Mutating a nanobody against a transglutaminase-like domain

The target is a transglutaminase-like domain-containing protein, or one domain of it: MRLSVRHTTNYTFTEPPVHGLQRLRLTPKSTQGQEVLDWTMRFENASQELEYEDQHSNTVTLISVQPDAKHVAVECIGTVETDDKLGVIGKHSGHLPLWCFMGQTRLTRPGPKLRAFLRDIDHSGENKLDFLHRLSDAIRDEVDYTIGSTGVGTTAEEAVERAQGVCQDHAHIFIGAAREVDIPARYVSGYLMMTDRVDQDATHAWAEAYIEELGWVGFDISNGISPDPKYIRVATGRDYRDAAPITGMSLGGQSDGMSVDVAVEQQTTEQ

The starting binder is a 113-residue nanobody (VHH): QVQLQESGGGLVQPGGSLRLSCAASGTKIHKRAMGWYRQAPGKERELVASIWALGYLEYAESVEGRFTISRDNVKNTLYLQMNSLKPEDTAMYYCRDDTRNSWGQGTQVTVSS

Here is the predicted structure of the unmutated complex.
Amino acid sequence: MRLSVRHTTNYTFTEPPVHGLQRLRLTPKSTQGQEVLDWTMRFENASQELEYEDQHSNTVTLISVQPDAKHVAVECIGTVETDDKLGVIGKHSGHLPLWCFMGQTRLTRPGPKLRAFLRDIDHSGENKLDFLHRLSDAIRDEVDYTIGSTGVGTTAEEAVERAQGVCQDHAHIFIGAAREVDIPARYVSGYLMMTDRVDQDATHAWAEAYIEELGWVGFDISNGISPDPKYIRVATGRDYRDAAPITGMSLGGQSDGMSVDVAVEQQTTEQ
Amino acid sequence: QVQLQESGGGLVQPGGSLRLSCAASGTKIHKRAMGWYRQAPGKERELVASIWALGYLEYAESVEGRFTISRDNVKNTLYLQMNSLKPEDTAMYYCRDDTRNSWGQGTQVTVSS
């Protein structure tokens, strides 16, 4: 499947920063089942300073915000070709060993509510894939998808306690639970094509878990499926903070808000 | 245990319409990816339409514009509205909980003059 992506992120400042640096994780990489054909970034009121690979093998673009800017715009345009691998990404690779994906973070760490939730799910069997599917189902049953109910700093424990969250929260709960039972797991940020609409208000997030016989396997808890060729992986990490599309540092200023416009559509004509 | 019961199949003339229903128990269909599949004699079972937990819709090319998948979360029932039926649509139609890989028993749709 060949997917065309246009992703525009706009954010505004209530007070312009004196100096601003932003790390962008908006550039997908070619991996098993995913080939990046082209990818271009453009900036308004910002300049690219450098591009590097982080410890998670994410492509990071560092930009500087122009002084006194009231807004910044970032536009990504590209084409990615995807193949159906039945939700399997493949064997572990990259700079970090698997055990790095077994350690809890502040965002994923189970507390009393998440541990109680996990105790009600039988994980004593031999089939880890079956357990992970049941875990995904149980999270969806327990935690309603509710836009605006949580923020980027909401922990997995807090989301379970509130019984409300979005794709980020679902992924963090899954990751925390998997790690608690010694299954390596990681956070994924990316795009999802929707055939009933082209324009979307956000990027998507899901989880991957490592199964020795299969490698990394994807789980979209929020949609209740395994990722297919309509998904584009952009960044991975231990949690949202490692994979966040945009993270930044500024001297002075205050951010007012961020708007995201994503368009993903299939290219049906290849010539 | 997930249980899915299809109904609404039958004999219809070309150009006619049918509405299939799938009553579900043991699952909350609005929290699952749900689908309609069909199998014609001598053919493999194929996807007709799906609706994901967050409302994403998917249709086979052969039925796009003619069929509509929907759900009623209060009745916990999945629907397939089939319009402009063709002889090629003749098949056994199955409801499936795609997330849990659970199937209904099927309902026969026959389109003939």
């Amino acid at each position: 499947m060949r997917l065309s992506v246009r992703h525009t992120t706009n954010y505004t400042f209530t007070e312009p920063p004196v100096h601003g640096l932003q790390r962008l994780r908006l550039t997908p990489k070619s991996t098993q089942g995913q080939e990046v054909l082209d990818w271009t970034m453009r900036f308004e009121n910002a300049s690219q300073e450098l591009e590097y690979e982080d410890q998670h093998s994410n492509t990071v673009t560092l930009i500087s915000v122009q002084p006194d800017a009231k807004h910044v715009a970032v536009e990504c345009i590209g084409t990615v070709e995807t193949d159906d691998k039945l939700g399997v990404i493949g064997k572990h690779s990259g700079h970090l060993p698997l055990w790095c994906f077994m350690g809890q973070t502040r965002l994923t760490r189970p507390g009393p509510k998440l541990r109680a939730f996990l105790r009600d799910i039988d994980h004593s069997g031999e089939n880890k894939l079956d357990f992970l599917h049941r875990l995904s189902d149980a999270i969806r049953d327990e935690v309603d998808y509710t836009i605006g109910s949580t923020g980027v700093g909401t922990t997995a424990e807090e989301a379970v306690e509130r019984a409300q969250g979005v794709c980020q929260d679902h992924a963090h709960i899954f990751i925390g639970a998997a790690r608690e039972v010694d299954i390596p797991a990681r956070y994924v940020s990316g795009y999802l094509m929707m055939t009933d609409r082209v324009d979307q208000d956000a990027t998507h997030a899901w989880a991957e878990a490592y199964i020795e016989e299969l490698g990394w396997v994807g789980f979209d808890i929020s949609n209740g499926i395994s990722p297919d060729p309509k998904y584009i992986r952009v960044a991975t990490g231990r949690d949202y903070r490692d994979a966040a599309p945009i993270t930044g540092m500024s001297l002075g200023g205050q951010s007012d808000g961020m708007s995201v416009d994503v368009a993903v559509e299939q290219q049906t004509t290849e010539q | 245990q997930v249980q899915l019961q299809e109904s609404g199949g039958g004999l219809v003339q070309p150009g006619g319409s049918l509405r299939l229903s799938c009553a579900a128990s043991g699952t909350k269909i609005h929290k699952r990816a749900m689908g309609w599949y069909r199998q014609a004699p001598g053919k493999e079972r194929e996807l007709v339409a799906s609706i994901w937990a967050l409302g994403y819709l998917e249709y086979a090319e052969s039925v796009e514009g003619r069929f509509t998948i929907s759900r009623d979360n209060v009745k916990n029932t999945l629907y397939l509205q089939m319009n402009s039926l063709k002889p090629e649509d003749t098949a056994m139609y199955y409801c499936r909980d795609d997330t849990r890989n659970s199937w209904g028993q099927g309902t026969q749709v026959t389109v003939s003059s």

The site on the target includes helical residues Asp137, Arg140, Asp141, Ser222 and Asn223, and strand residues Leu192 and Tyr231. Loops contribute Asp144, Tyr145, Met193, Met194, Thr195, Gly224, Ile225, Asp228 and Lys230. Both chains are numbered sequentially, without an antibody numbering scheme.

All structures and effects described here come from computation, not experiment. Each mutant is made from, and compared with, the baseline, meaning the best design so far. Mutations always refer to the nanobody.

1. Trp52Leu replaces a large aromatic side chain in CDR2 with a smaller aliphatic one. The starting design has no reliable docking position, so Trp52 has no assignable contacts. The predicted effect is strongly positive, and this mutant becomes the baseline. A defined complex emerges, with Leu52 resting against the target's Asn223 and Ile225. Leucine probably fits a space that cannot easily accommodate an indole ring.

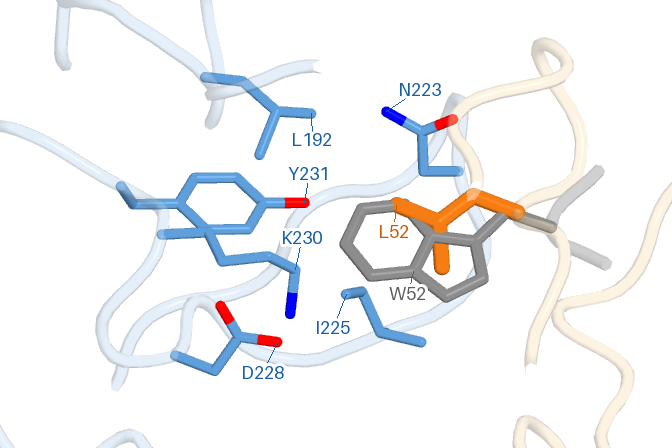
Trp52Leu near target Asn223 and Ile225, with the old side chain gray, the new one orange and target residues blue. Dashes in these pictures mark polar contacts in a single prediction; the text goes by what most predictions agree on, which may be fewer bonds.

2. Arg32Tyr/Leu54Phe/Tyr56Trp/Glu58Asp alters CDR1 and CDR2. Arg32 forms salt bridges with the target's Asp137 and Asp141, and Glu58 forms one with Lys230 while lying near the like-charged Asp228. Leu54 touches target Tyr145, Ser222 and Asn223, and Tyr56 touches Leu192, Met194 and Asn223. The combination is predicted to be strongly deleterious. No dependable complex is obtained. The added aromatic bulk may crowd the interface, but no single mutation can be blamed.

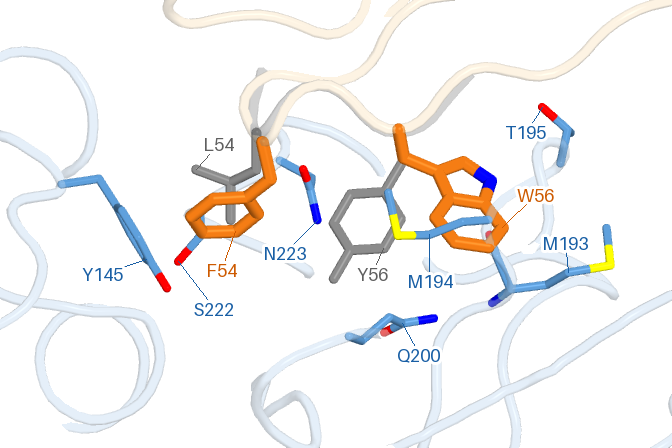
Leu54Phe and Tyr56Trp, overlaid on the baseline complex, near target Tyr145, Met194 and Asn223.

3. Thr99Gln lengthens a CDR3 residue that lies against the target's Gly224 and hydrogen-bonds to its backbone. The predicted effect is strongly negative. Gln99 still touches Gly224, but its hydrogen bond moves to the backbone of Ile225. Next door, the nanobody's Arg100 loses its contact with Asp137 and its salt bridge with Asp141, although Arg32 now leans on Asp137. The longer side chain appears to disturb how CDR3 sits.

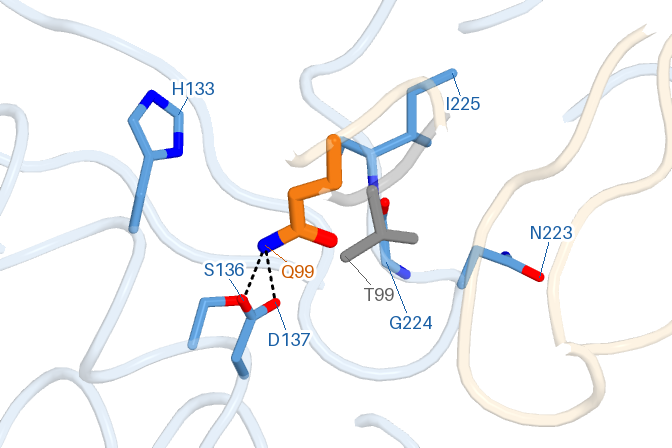
Thr99Gln beside target Asp137, Gly224 and Ile225.

4. Tyr56Leu removes the CDR2 ring that contacts the target's Leu192, Met194 and Asn223. This mutation is predicted to be deleterious. Leu56 keeps the hydrophobic contacts with Leu192 and Met194 but no longer reaches Asn223. The likely cost is that it gives up an interaction and supplies nothing in exchange.

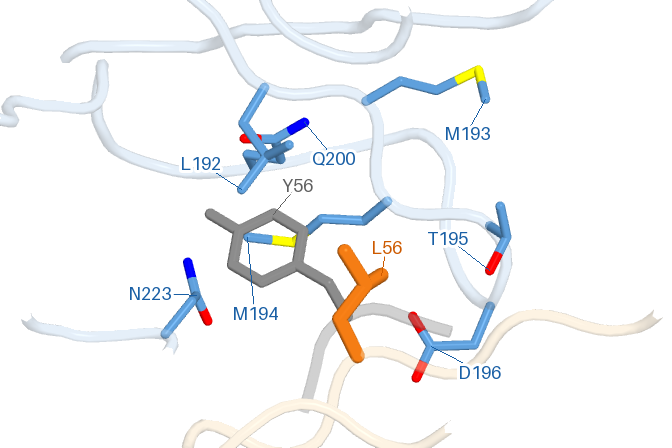
Tyr56Leu with target Leu192, Met194 and Asn223.

5. Leu54Tyr changes a CDR2 residue that nestles among the target's Tyr145, Ser222 and Asn223, with its backbone hydrogen-bonded to Asn223. The predicted effect is large and negative. The nanobody can no longer be placed with confidence. Since this is the only mutation, the result suggests that the space around Leu54 is poorly suited to a long, rigid ring.

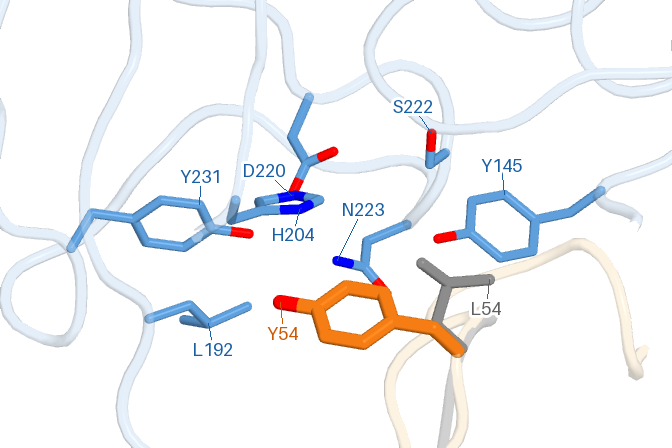
Leu54Tyr, overlaid on the baseline complex, among target Tyr145, Ser222 and Asn223.

6. Leu52Phe/Ala53Ser/Leu54Ile/Leu57Ile reshapes much of CDR2. Leu52, Ala53 and Leu54 all contact the target's Asn223, with Ala53 making a backbone-to-backbone hydrogen bond, while the backbone of Leu57 bonds to Thr195. Together the mutations are predicted to be highly deleterious, leaving no well-defined complex. Although each is chemically modest, the fit around Asn223 may depend on exact shape. Their separate effects are unresolved.

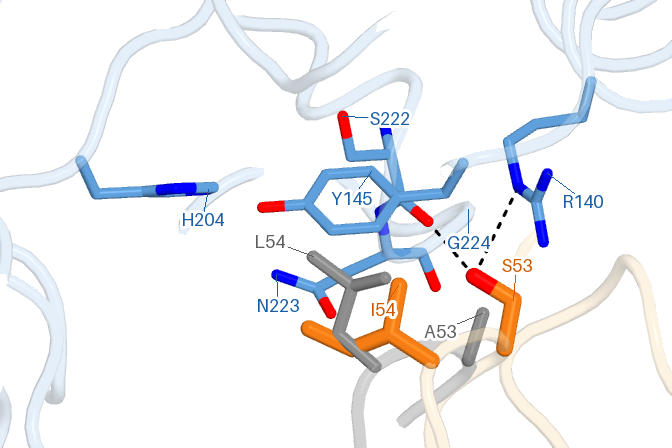
Leu54Ile and Ala53Ser near target Tyr145, Ser222 and Asn223.

7. Arg32Ser/Leu57Ile/Glu58Asp/Thr99Ser spans all three CDRs. The old residues provide salt bridges (Arg32 to target Asp137 and Asp141, Glu58 to Lys230) and hydrogen bonds (Leu57 to Thr195, Thr99 to Gly224). The predicted effect is positive, and all four mutations enter the baseline. Ser32 only grazes Arg140, Ile57 contacts Asp196, and Asp58 keeps the Lys230 salt bridge while touching Thr195. Ser99 preserves the bond to Gly224. Elsewhere, the backbone of the nanobody's Lys31 gains a hydrogen bond to Arg140, and Arg100 comes close to that same positive residue. Shorter side chains may let the loops settle better, though the gain cannot be assigned to any one. The Arg32 salt bridges are evidently dispensable in this combination.

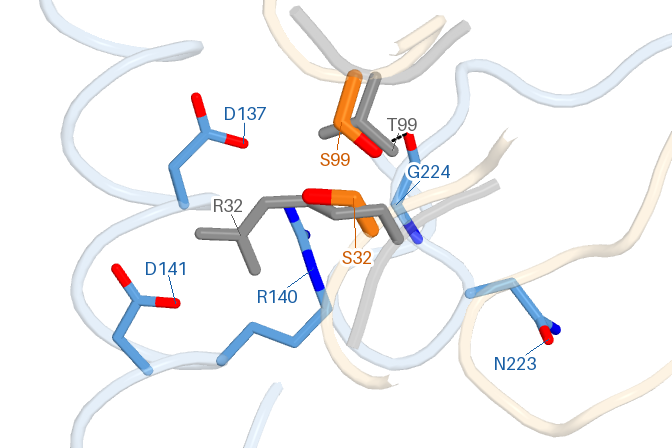
Thr99Ser and Arg32Ser with target Asp137, Arg140, Asp141 and Gly224.

8. Ser32Arg/Leu52Trp/Ile57Thr/Asp58Glu restores three starting residues and makes position 57 polar. In the baseline, Ser32 brushes the target's Arg140, Leu52 contacts Asn223 and Ile225, Ile57 contacts Asp196, and Asp58 pairs with Lys230. This mutant is predicted to be strongly deleterious, and its docking is uncertain. Arg32 and Glu58 are both compatible with a defined complex in mutant 1, so Trp52 is the leading suspect, although Thr57 may contribute.

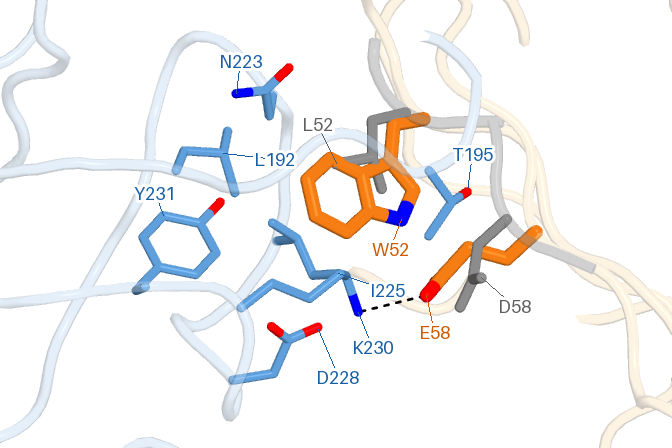
Leu52Trp and Asp58Glu near target Asn223, Ile225 and Lys230.

9. Ser99His puts an imidazole in place of the small hydroxyl group bonded to the backbone of target Gly224. The predicted effect is sharply negative. His99 hydrogen-bonds to His133 and Asp137 and lies against His133 and Gly224, but the backbone bond is gone. As with glutamine, new partners do not seem to replace the short link that serine or threonine makes.

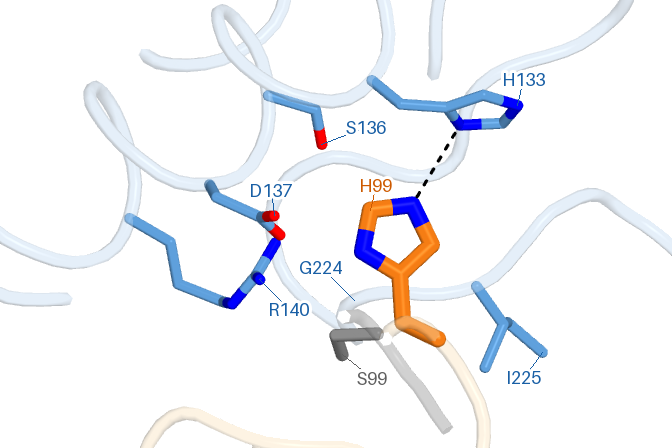
Ser99His among target His133, Asp137 and Gly224.

10. Ser32Asn/Leu52Trp/Tyr56Ile/Ser99Thr changes the light contact of Ser32 with target Arg140, the packing of Leu52 and Tyr56 around Asn223, and the bond from Ser99 to Gly224. The predicted effect is strongly negative, with no credible binding position. Threonine works at position 99 in an earlier baseline. Trp52 is the likelier cause, and Ile56 may share the drawback of Leu56, but neither is isolated here.

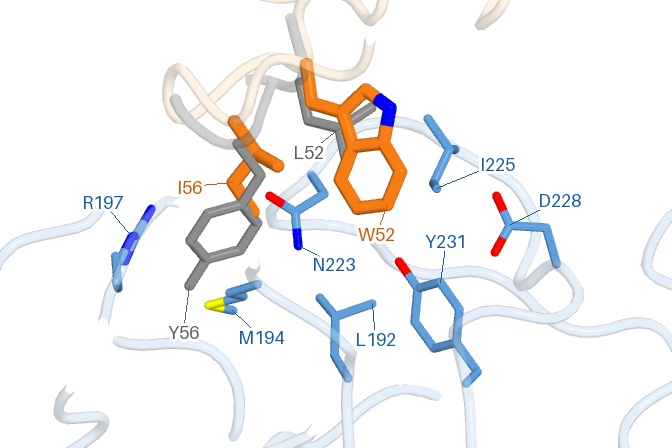
Leu52Trp and Tyr56Ile near target Leu192, Met194, Asn223 and Ile225.

11. Tyr56Arg introduces a positive charge where the tyrosine contacts the target's Leu192, Met194 and Asn223. The mutation is predicted to be beneficial and is carried into the baseline. Arg56 still lies along Leu192 and Met194, now touches Lys230, and forms a salt bridge with Asp228. Like leucine, it gives up Asn223, but its charged tip offers something in return. That ion pair probably also outweighs the nearby charge of Lys230, the loss of the Ile57 contact with Asp196, and the approach of the nanobody's Asp58 to Asp228.

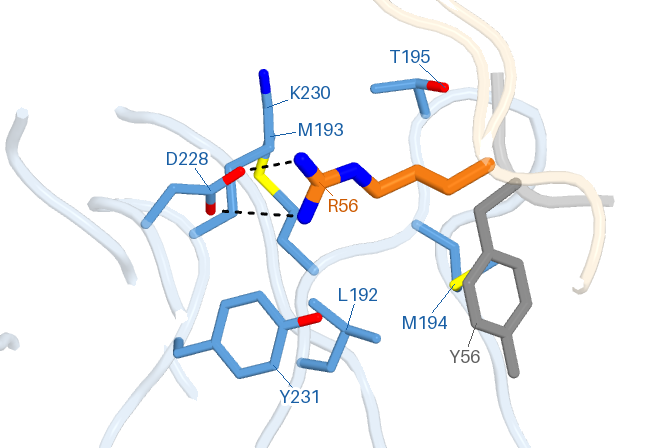
Tyr56Arg with target Leu192, Met194, Asp228 and Lys230.

12. Leu52Trp/Ala53Tyr/Arg56Met/Arg100Lys enlarges two residues that contact the target's Asn223 and replaces the arginines paired with Asp228 and Asp141. These mutations are predicted to be highly deleterious. No reliable complex forms in the model. Crowding at Asn223 is plausible, and methionine cannot make the Asp228 salt bridge, but the contributions cannot be separated.

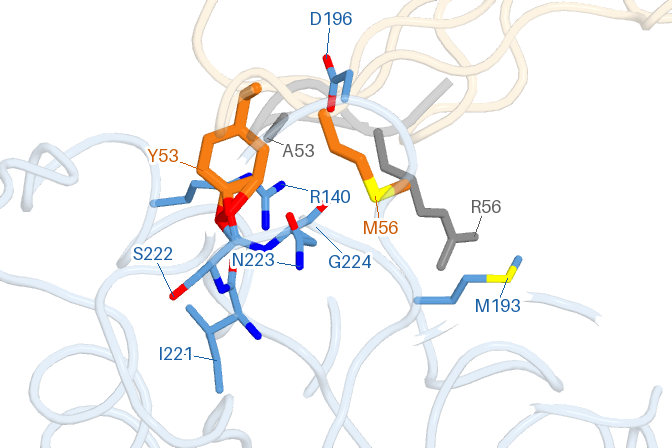
Arg56Met and Ala53Tyr near target Met193, Ser222 and Asn223.

13. Arg100His shortens a CDR3 residue that rests on the target's Asp137 and forms a salt bridge with Asp141, close to Arg140. A large negative effect is predicted. His100 keeps the Asp137 contact but loses the salt bridge, and the neighboring Ser99 stops packing against Gly224. Histidine, shorter and mostly uncharged, probably cannot anchor the loop to this acidic helix.

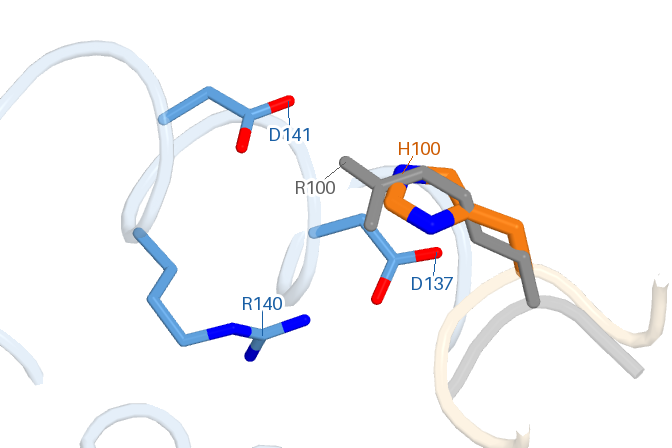
Arg100His facing target Asp137, Arg140 and Asp141.

14. Leu52Ile/Leu54Met/Ser99Glu/Arg100Tyr alters both leucines beside the target's Asn223, the serine bonded to Gly224 and the arginine paired with Asp141. The predicted effect is strongly negative, and the docking becomes uncertain. The CDR3 mutations echo the losses in mutants 3, 9 and 13 and would put a negative charge near Asp137. They may suffice to explain the result, so little can be concluded about Ile52 or Met54.

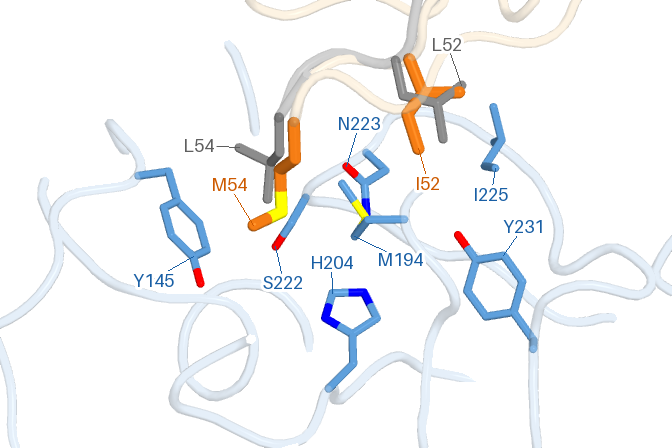
Leu54Met and Leu52Ile near target Tyr145, Asn223 and Ile225.

The best design overall is mutant 11, which carries Arg32Ser/Trp52Leu/Tyr56Arg/Leu57Ile/Glu58Asp/Thr99Ser. It has a confidently modelled interface and a predicted large advantage over the start.

Its sequence is: QVQLQESGGGLVQPGGSLRLSCAASGTKIHKSAMGWYRQAPGKERELVASILALGRIDYAESVEGRFTISRDNVKNTLYLQMNSLKPEDTAMYYCRDDSRNSWGQGTQVTVSS

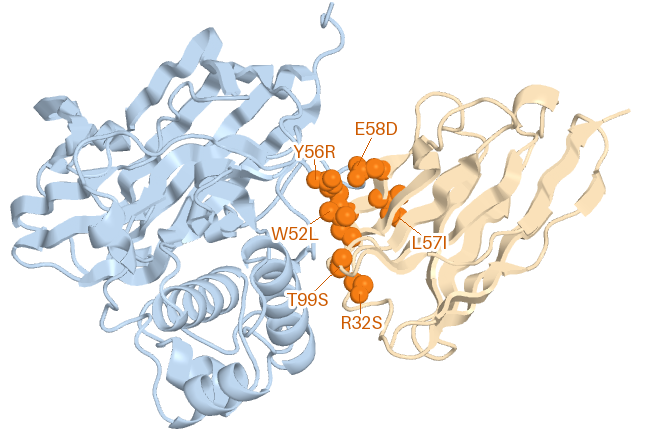
The final complex, with the target pale blue, the nanobody pale orange and side chains that differ from the start shown as orange spheres.

The predictions favor a binder whose CDR2 fits closely around the target's Asn223, using leucines at 52 and 54 and backbone hydrogen bonds from Ala53 and Leu54. Position 56 does best with arginine, which covers target Leu192 and Met194 and reaches Asp228. Beside it, the backbone of residue 57 bonds to Thr195, and an acidic residue at 58 pairs with Lys230. In CDR3, the predictions favor a small hydroxyl side chain at 99 for the Gly224 backbone and arginine at 100 for Asp141. In CDR1, Lys31 engages Arg140, Asp141 and Asp144, though it is never varied, and position 32 can be small. The changes to avoid are large aromatics at 52 and 54, longer side chains at 99, and replacements at 56 or 100 that surrender a polar partner without gaining another.